Client: The target is a LppA family lipoprotein from Saccharopolyspora.

Target sequence: MDEQETELVRRPSIEEVHLRYSDMDARLKQQLSANFPWMHWERVQDVNRAACADFDAFKNVAESWTLGIWGTEGNMPDADWARAQQIFADVTGEFGFTPPRTIVDRSGNHRVTTADQYGATYNFGSGKRTSFSGETGCHLPQTEQDKQAPPPQ

Starting binder: DEEEEEEEKFKKIIEELQRLYKEHNLSDKEALKWFKEKMKENPELFKKFFKKLLKGESSELYSYLYKYDSKVWKIINKILQEFYLNNYD

Modelled complex:
Amino acid sequence: MDEQETELVRRPSIEEVHLRYSDMDARLKQQLSANFPWMHWERVQDVNRAACADFDAFKNVAESWTLGIWGTEGNMPDADWARAQQIFADVTGEFGFTPPRTIVDRSGNHRVTTADQYGATYNFGSGKRTSFSGETGCHLPQTEQDKQAPPPQ
Amino acid sequence: DEEEEEEEKFKKIIEELQRLYKEHNLSDKEALKWFKEKMKENPELFKKFFKKLLKGESSELYSYLYKYDSKVWKIINKILQEFYLNNYD
């Protein structure tokens, strides 16, 4: 097992990171709604499981999930975007994500992206509507991770 | 029927994206540009199926999309967010 495949075994399980990212989603909705009362968050896209073939030794068992889309009707006004982005940065930073990077910055349309150490990505944007969405990196299911542990004595 | 034919057309576009990644060493930027060109060529097809993906109305389509390498569905998810932000009407 090479160093990249050893890294996959050391990562939290897909179930563990899903719980952690779900907690982050709740904090994002709470903090953004507290600062922008017009926001009424709804689940626009559900969580979906997918295969991850990035690591050959685990290509048949490793997973990468879409964490879906949380969205709200309404545009974030240009004047408010810096504050909204800072809230997003602060919450995701508490969960180990890097400072967000801008990918769209024009009047009425803004998007930033961030990533964590496991290759999860989150995007936060506003246009006619406002949303954030996430995708996990590559992780093992808990059951497969248990197979990699030494047997108990 | 007509919906089956449309779904197969959509699936063939996704299969071509996978082929381009595998056979042409496509960058993510190139893949996104290519896919947006296909959307421009087939606007009503993509609007229909993106709405289904966002509403969760086609579990078979989700299963099909997510059986492939993460690169393919990650491109689709980026576009789904953009569709929601600006074009979900």
């Amino acid at each position: 097992m090479d160093e990249q495949e050893t890294e996959l075994v050391r990562r939290p399980s897909i179930e563990e990171v899903h719980l952690r990212y779900s907690d982050m989603d709740a904090r994002l909705k709470q903090q953004l709604s507290a600062n922008f009362p017009w926001m009424h968050w709804e689940r626009v896209q559900d969580v979906n499981r997918a295969a991850c073939a990035d690591f050959d030794a685990f290509k048949n068992v490793a997973e990468s999930w879409t964490l879906g889309i949380w969205g709200t009707e309404g545009n974030m006004p240009d004047a408010d975007w810096a504050r909204a982005q800072q809230i997003f940065a602060d919450v995701t930073g508490e969960f180990g994500f890097t400072p967000p990077r801008t990918i769209v910055d024009r009047s009425g349309n803004h998007r930033v992206t961030t990533a964590d150490q496991y290759g999860a990505t989150y995007n936060f944007g506003s246009g006619k509507r406002t949303s954030f969405s996430g995708e996990t990196g590559c992780h093992l299911p808990q059951t497969e991770q248990d197979k990699q542990a030494p047997p108990p004595q | 029927d007509e919906e089956e034919e449309e779904e197969e057309k959509f699936k063939k576009i996704i299969e071509e994206l996978q082929r381009l990644y595998k056979e042409h060493n496509l960058s993510d930027k190139e893949a996104l540009k290519w896919f947006k060109e296909k959307m421009k060529e087939n606007p009503e097809l993509f609007k229909k199926f993106f709405k289904k993906l966002l509403k969760g109305e086609s579990s078979e389509l989700y299963s099909y999309l997510y059986k492939y390498d993460s690169k393919v569905w990650k491109i689709i998810n980026k576009i789904l967010q953009e569709f929601y932000l600006n074009n979900y009407d």

Consultant: All structures and binding effects here come from computation, not measurement.

Client: What happens when the binder's Tyr66 goes to Thr?

Consultant: Predicted binding is unchanged. Tyr66, on helix 4, rests against target Asn48, while the shorter threonine only grazes target Asn48 and Arg49, so the ring seems dispensable. The starting binder remains the working design, which is replaced only when a prediction improves.

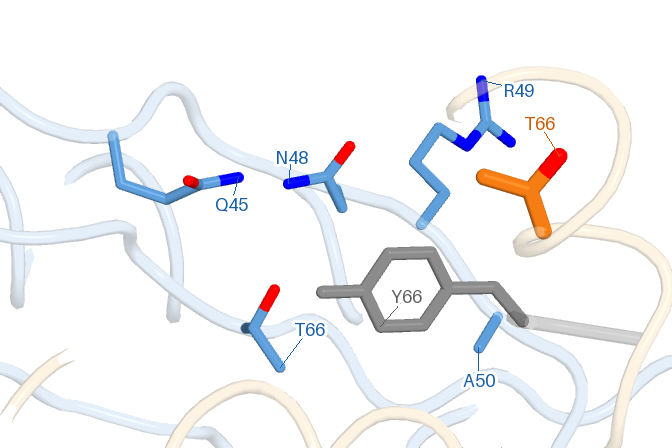
Tyr66 to Thr, with the old side chain gray, the new one orange, and target residues including Asn48 and Arg49 blue. Here and below, any dashes link polar atoms that lie close in one sampled model; the text counts only contacts that most of the models share.

Client: And Tyr66 to Glu?

Consultant: Again, predicted binding holds steady. Glutamate gives up the contact with target Asn48 and only brushes target Arg49, forming no salt bridge despite their opposite charges.

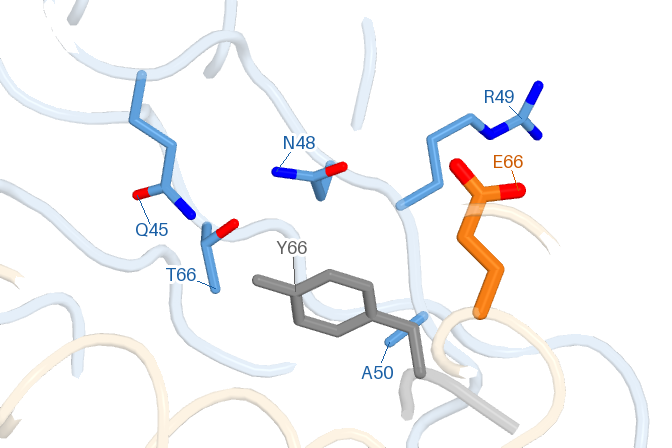
Tyr66 to Glu beside target Asn48 and Arg49.

Client: What about Leu54 to Tyr, Lys55 to Val and Asn77 to Arg together?

Consultant: That design reduces predicted binding. On helix 3, Tyr54 keeps leucine's contact with target Val44, and Val55 adds contacts with target Arg43 and Asp46. On helix 5, Arg77 trades target Gln45 and Thr66 for a hydrogen bond to Ser133 and a salt bridge with Glu135. However, binder Gln81 loses its bond to the target's Asn123 backbone, and binder Trp73 and Leu85 lose some packing. Those losses may outweigh the gains, though no single mutation can be blamed.

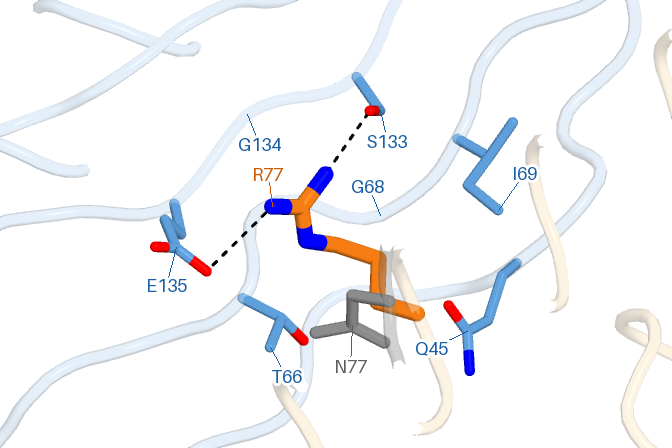
Asn77 to Arg among target Gln45, Thr66, Ser133 and Glu135.

Client: How does Glu23 to Lys fare?

Consultant: It leaves predicted binding unchanged. Neither residue at this helix 1 position keeps any lasting contact with the target, which probably explains why reversing the charge is tolerated.

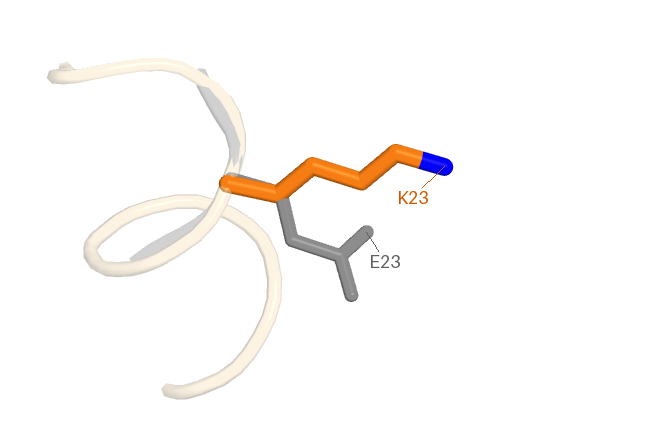
Glu23 to Lys, with the old binder overlaid on the new pose and no target residue near enough to draw.

Client: And Tyr62 to Phe?

Consultant: Predicted binding is about the same. Either ring on helix 4 lies against target Asn48, so the hydroxyl appears unnecessary. Binder Tyr66 slips off that asparagine at no evident cost.

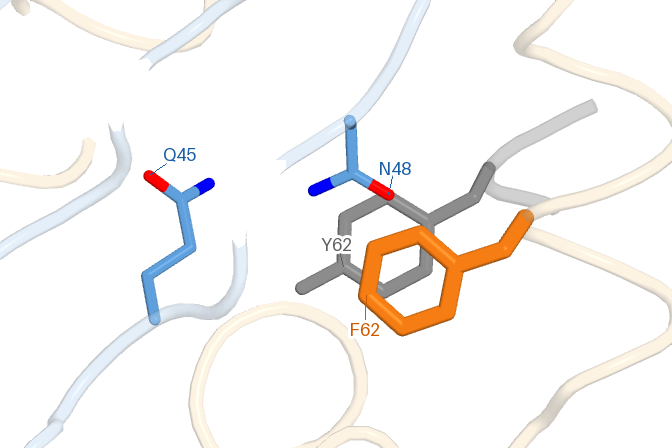
Tyr62 to Phe near target Gln45 and Asn48.

Client: What comes of Trp73 to Phe, Lys74 to Val and Leu85 to Arg?

Consultant: Predicted binding is greatly reduced. All lie on helix 5. Phe73 and Val74 retain contact with target Thr66 and Glu135, respectively. Leu85 nestles against target Arg111, Gly125 and Ser126, and arginine there makes new hydrogen bonds but puts a positive charge beside Arg111. Binder Gln81 also loses bonds to target Asn123 and Ser131. Repulsion is a plausible cause, although this design doesn't isolate it.

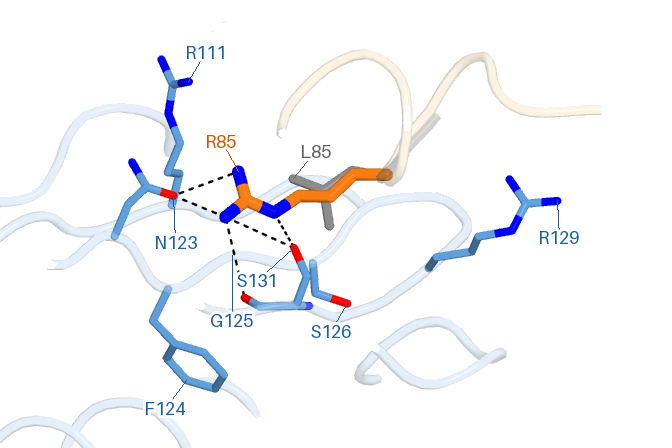
Leu85 to Arg among target Arg111, Asn123, Gly125 and Ser131.

Client: How about Leu54 to Met, Lys74 to Ile and Asn77 to Gly?

Consultant: The result is reduced predicted binding. Met54 and Ile74 preserve the contacts with target Val44 and Glu135, but Gly77 loses asparagine's hydrogen bond to target Gln45 and its packing against Thr66. Glycine also tends to destabilize helices, making it a reasonable but unproven suspect.

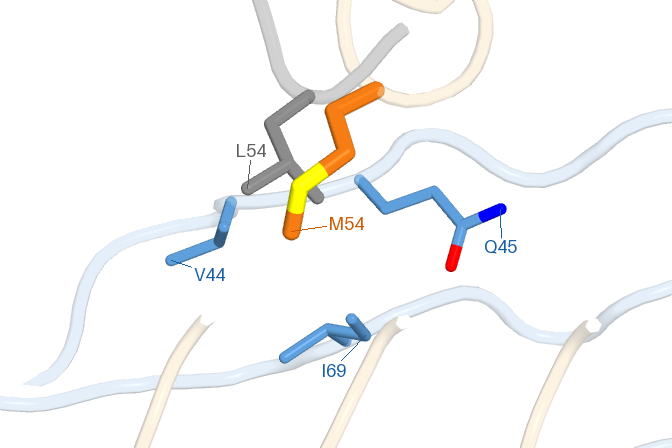
Leu54 to Met near target Val44, Gln45 and Ile69.

Client: And Leu54 to Phe, Ser63 to Glu and Tyr66 to Ser?

Consultant: Together they leave predicted binding unchanged. Phenylalanine covers target Val44 as leucine does, and binder position 63 stays clear of the target. Ser66 gives up target Asn48 for a glancing contact with Arg49, again suggesting the tyrosine contributes little.

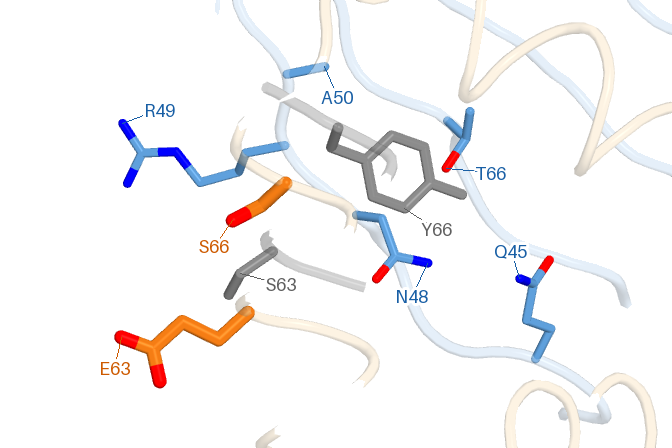
Tyr66 to Ser and Ser63 to Glu, with target Asn48, Arg49 and Ala50.

Client: What does Tyr66 to Asn do?

Consultant: It improves predicted binding. Where tyrosine leans on target Asn48, asparagine hydrogen-bonds to it. Amides pair well because each can donate and accept, and Thr, Glu and Ser make no such bond here, which may explain the difference. This becomes the working design.

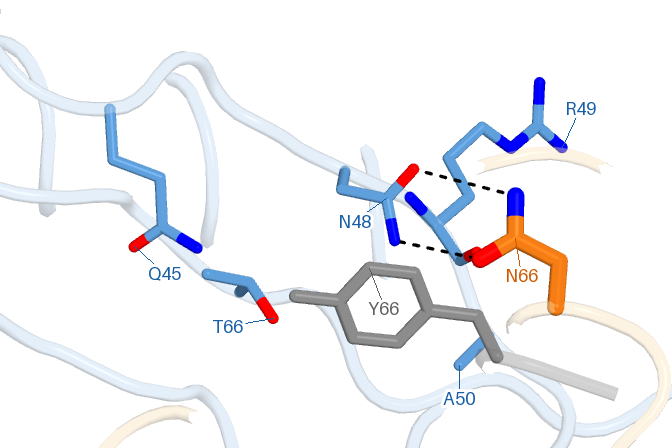
Tyr66 to Asn beside target Asn48 and Arg49.

Client: From there, what about Asp69 to Met and Glu82 to Tyr?

Consultant: Predicted binding is reduced. Asp69, in a binder loop, hydrogen-bonds to the target's Ala53 backbone, while Glu82 on helix 5 forms a salt bridge with target Arg111. Both interactions disappear, apparently costing more than is gained by removing a negative charge near target Asp54.

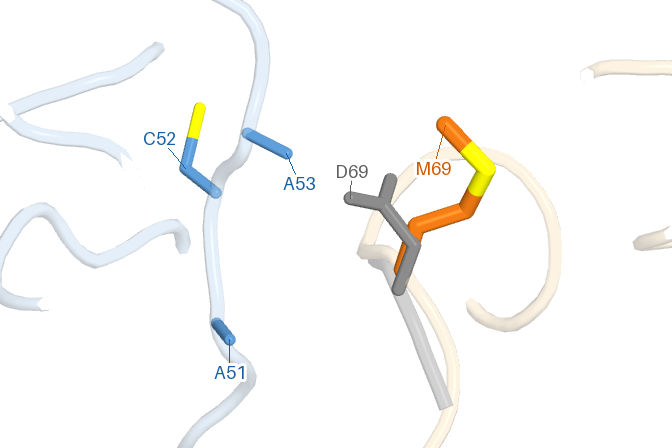
Asp69 to Met near target Ala51, Cys52 and Ala53.

Client: And Tyr62 to Met with Lys78 to Leu?

Consultant: This pair also reduces predicted binding. Met62 only skims target Asn48, where the ring sits snugly. On helix 5, Lys78 hardly reaches target Arg111, and Leu78 bonds to it through the binder's backbone. Losing the ring may be the cost, but the effects aren't separated.

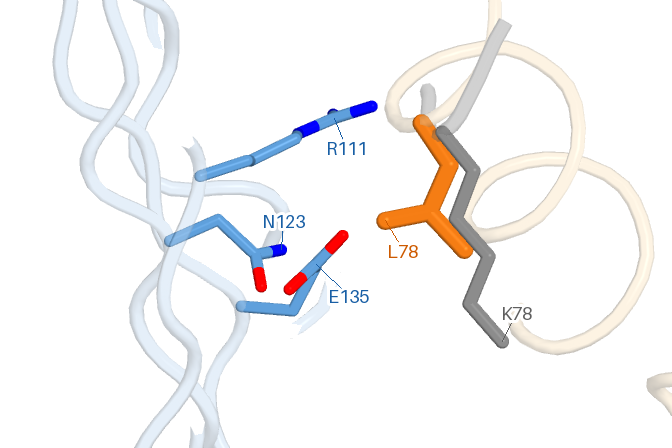
Lys78 to Leu with target Arg111, Asn123 and Glu135.

Client: What about Lys74 to His and Lys78 to Phe?

Consultant: Predicted binding is improved. His74 keeps lysine's packing against target Glu135 and adds a hydrogen bond to it. Phe78 settles against target Ile103 and Arg111, a sensible place for a ring, which can cover both a hydrophobic side chain and arginine's flat face. Either mutation or both may be responsible, despite lost bonds from binder Asp69 and Ser70 to the target backbone. Both join Asn66 in the working design.

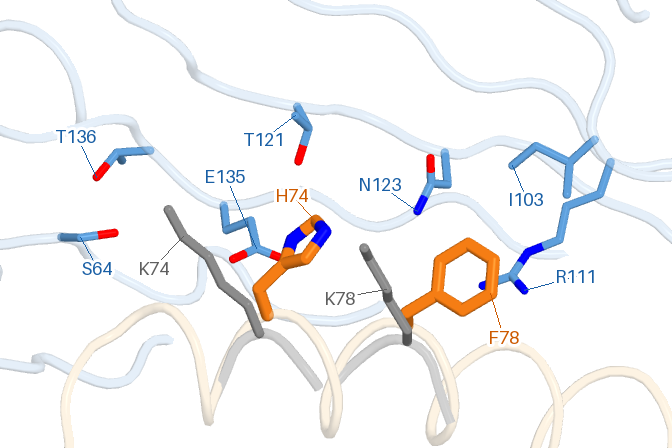
Lys78 to Phe and Lys74 to His among target Ile103, Arg111 and Glu135.

Client: How does Asp28 to Glu fare?

Consultant: There is no real change in predicted binding. The mutation conserves the charge at a helix 2 position that doesn't engage the target before or after.

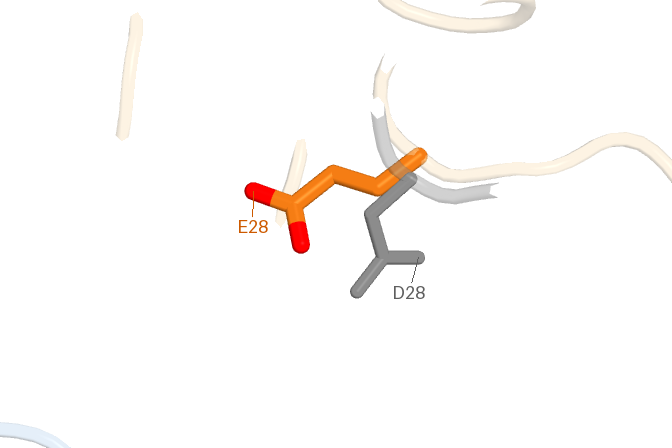
Asp28 to Glu, with no target residue close enough to show.

Client: And Leu85 to Met?

Consultant: Predicted binding stays level. Methionine fills much the same site, gaining target Arg111 and losing Thr130, while the backbone bonds to target Lys128 and Arg129 persist. Either nonpolar side chain seems to fit, and the working design keeps leucine.

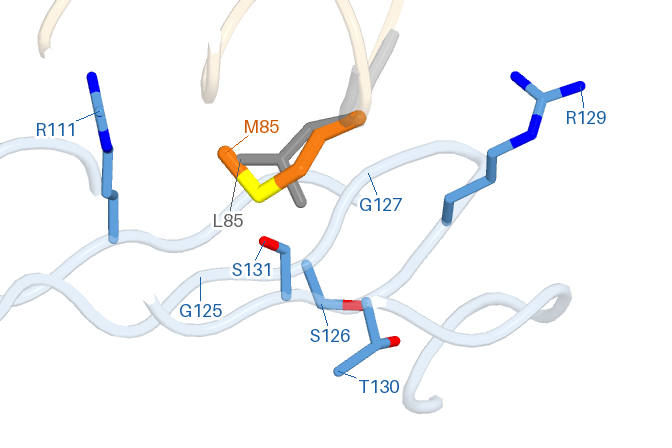
Leu85 to Met among target Arg111, Gly125, Ser126 and Ser131.

Client: What happens with Leu80 to Met and Gln81 to His?

Consultant: They reduce predicted binding. Either residue at binder position 80 only grazes target Gln45 and Ile69. His81 keeps glutamine's hydrogen bonds to target Arg111, Ser131 and Ser133 but loses the one to the Asn123 backbone, and binder Asn77 loses its bond to target Thr66. The stiffer ring may suit this polar network less well, though Met80 could contribute.

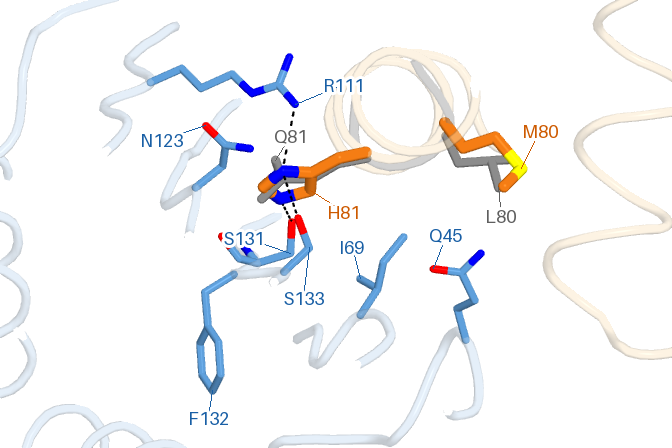
Gln81 to His and Leu80 to Met, with target Ile69, Arg111, Asn123, Ser131 and Ser133.

Client: And Asn77 to Leu with Leu85 to Met?

Consultant: Predicted binding is unchanged. Leu77 exchanges hydrogen bonds to target Gln45 and Thr66 for packing against Ile69, Ser133 and Glu135, which may compensate. Met85 again lies against target Arg111, Gly125 and Ser126. The working design stays as it is.

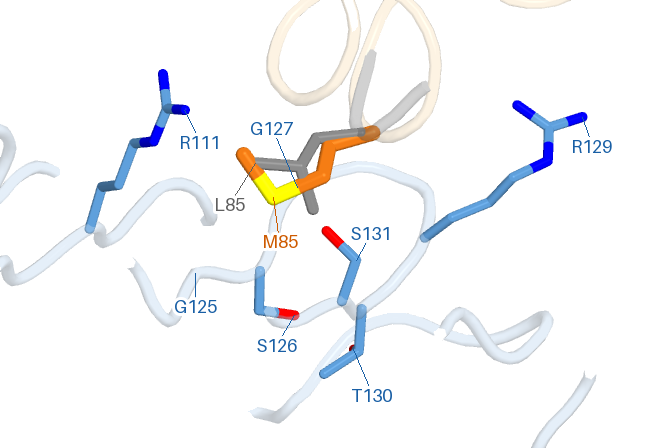
Leu85 to Met near target Arg111, Gly125, Ser126 and Arg129.

Client: What about Lys29 to Glu, Tyr68 to Gln and Leu85 to Met?

Consultant: This design improves predicted binding, and all three mutations are kept. Glu29 on helix 2, like the lysine, has no stable target contact. Gln68, in a loop, newly brushes target Ala50 and Ala51, and binder Ser70 gains packing against the former and a hydrogen bond to the latter's backbone. Binder Asp69 no longer sits near target Asp54's like charge, though binder Asn66 loses its hydrogen bonds. Met85 adds contact with target Arg111 and Arg129, but is neutral alone. The gain may therefore involve the loop settling differently, though the contacts don't establish a cause.

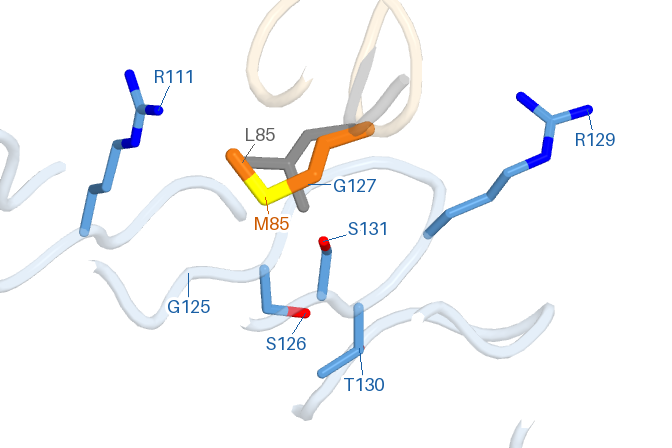
Leu85 to Met with target Arg111, Gly125, Arg129 and Ser131.

Client: Which design comes out best overall?

Consultant: That last one, with greatly improved predicted binding over the start. It carries Lys29 to Glu, Tyr66 to Asn, Tyr68 to Gln, Lys74 to His, Lys78 to Phe and Leu85 to Met.

Final binder: DEEEEEEEKFKKIIEELQRLYKEHNLSDEEALKWFKEKMKENPELFKKFFKKLLKGESSELYSYLNKQDSKVWHIINFILQEFYMNNYD

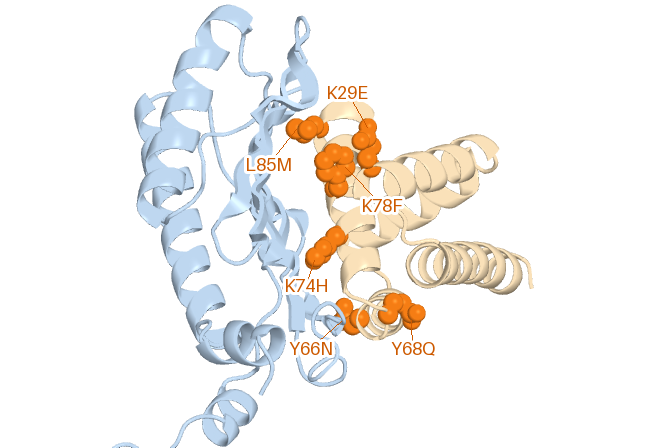
The final complex, with the target pale blue, the binder pale orange and the mutated side chains as orange spheres.

Client: So what does this target want from a binder?

Consultant: The predictions favor an interface carried by helix 5. At its center, binder Gln81 hydrogen-bonds to target Arg111, Ser131 and the Asn123 backbone, and every design that loses the Asn123 bond fares worse. Binder position 85 suits leucine or methionine against target Gly125 and Ser126. Histidine at 74 and phenylalanine at 78 are favored as a pair, covering target Glu135, Ile103 and Arg111. Binder Trp73 lies against target Asn48 and Thr66, and binder Tyr84, never varied, against target Val44 and Arg129.

Elsewhere on the binder, position 77 accepts asparagine or leucine, 54 leucine or phenylalanine, and 62 tyrosine or phenylalanine. Asparagine is favored at 66, although its hydrogen bond doesn't persist.

The cautions all come from combined mutations, so they are tentative. The predictions disfavor a positive charge at binder position 85 beside target Arg111, glycine or arginine at 77, histidine at 81, losing the ring at 62, and removing the binder's acidic Asp69 and Glu82 together.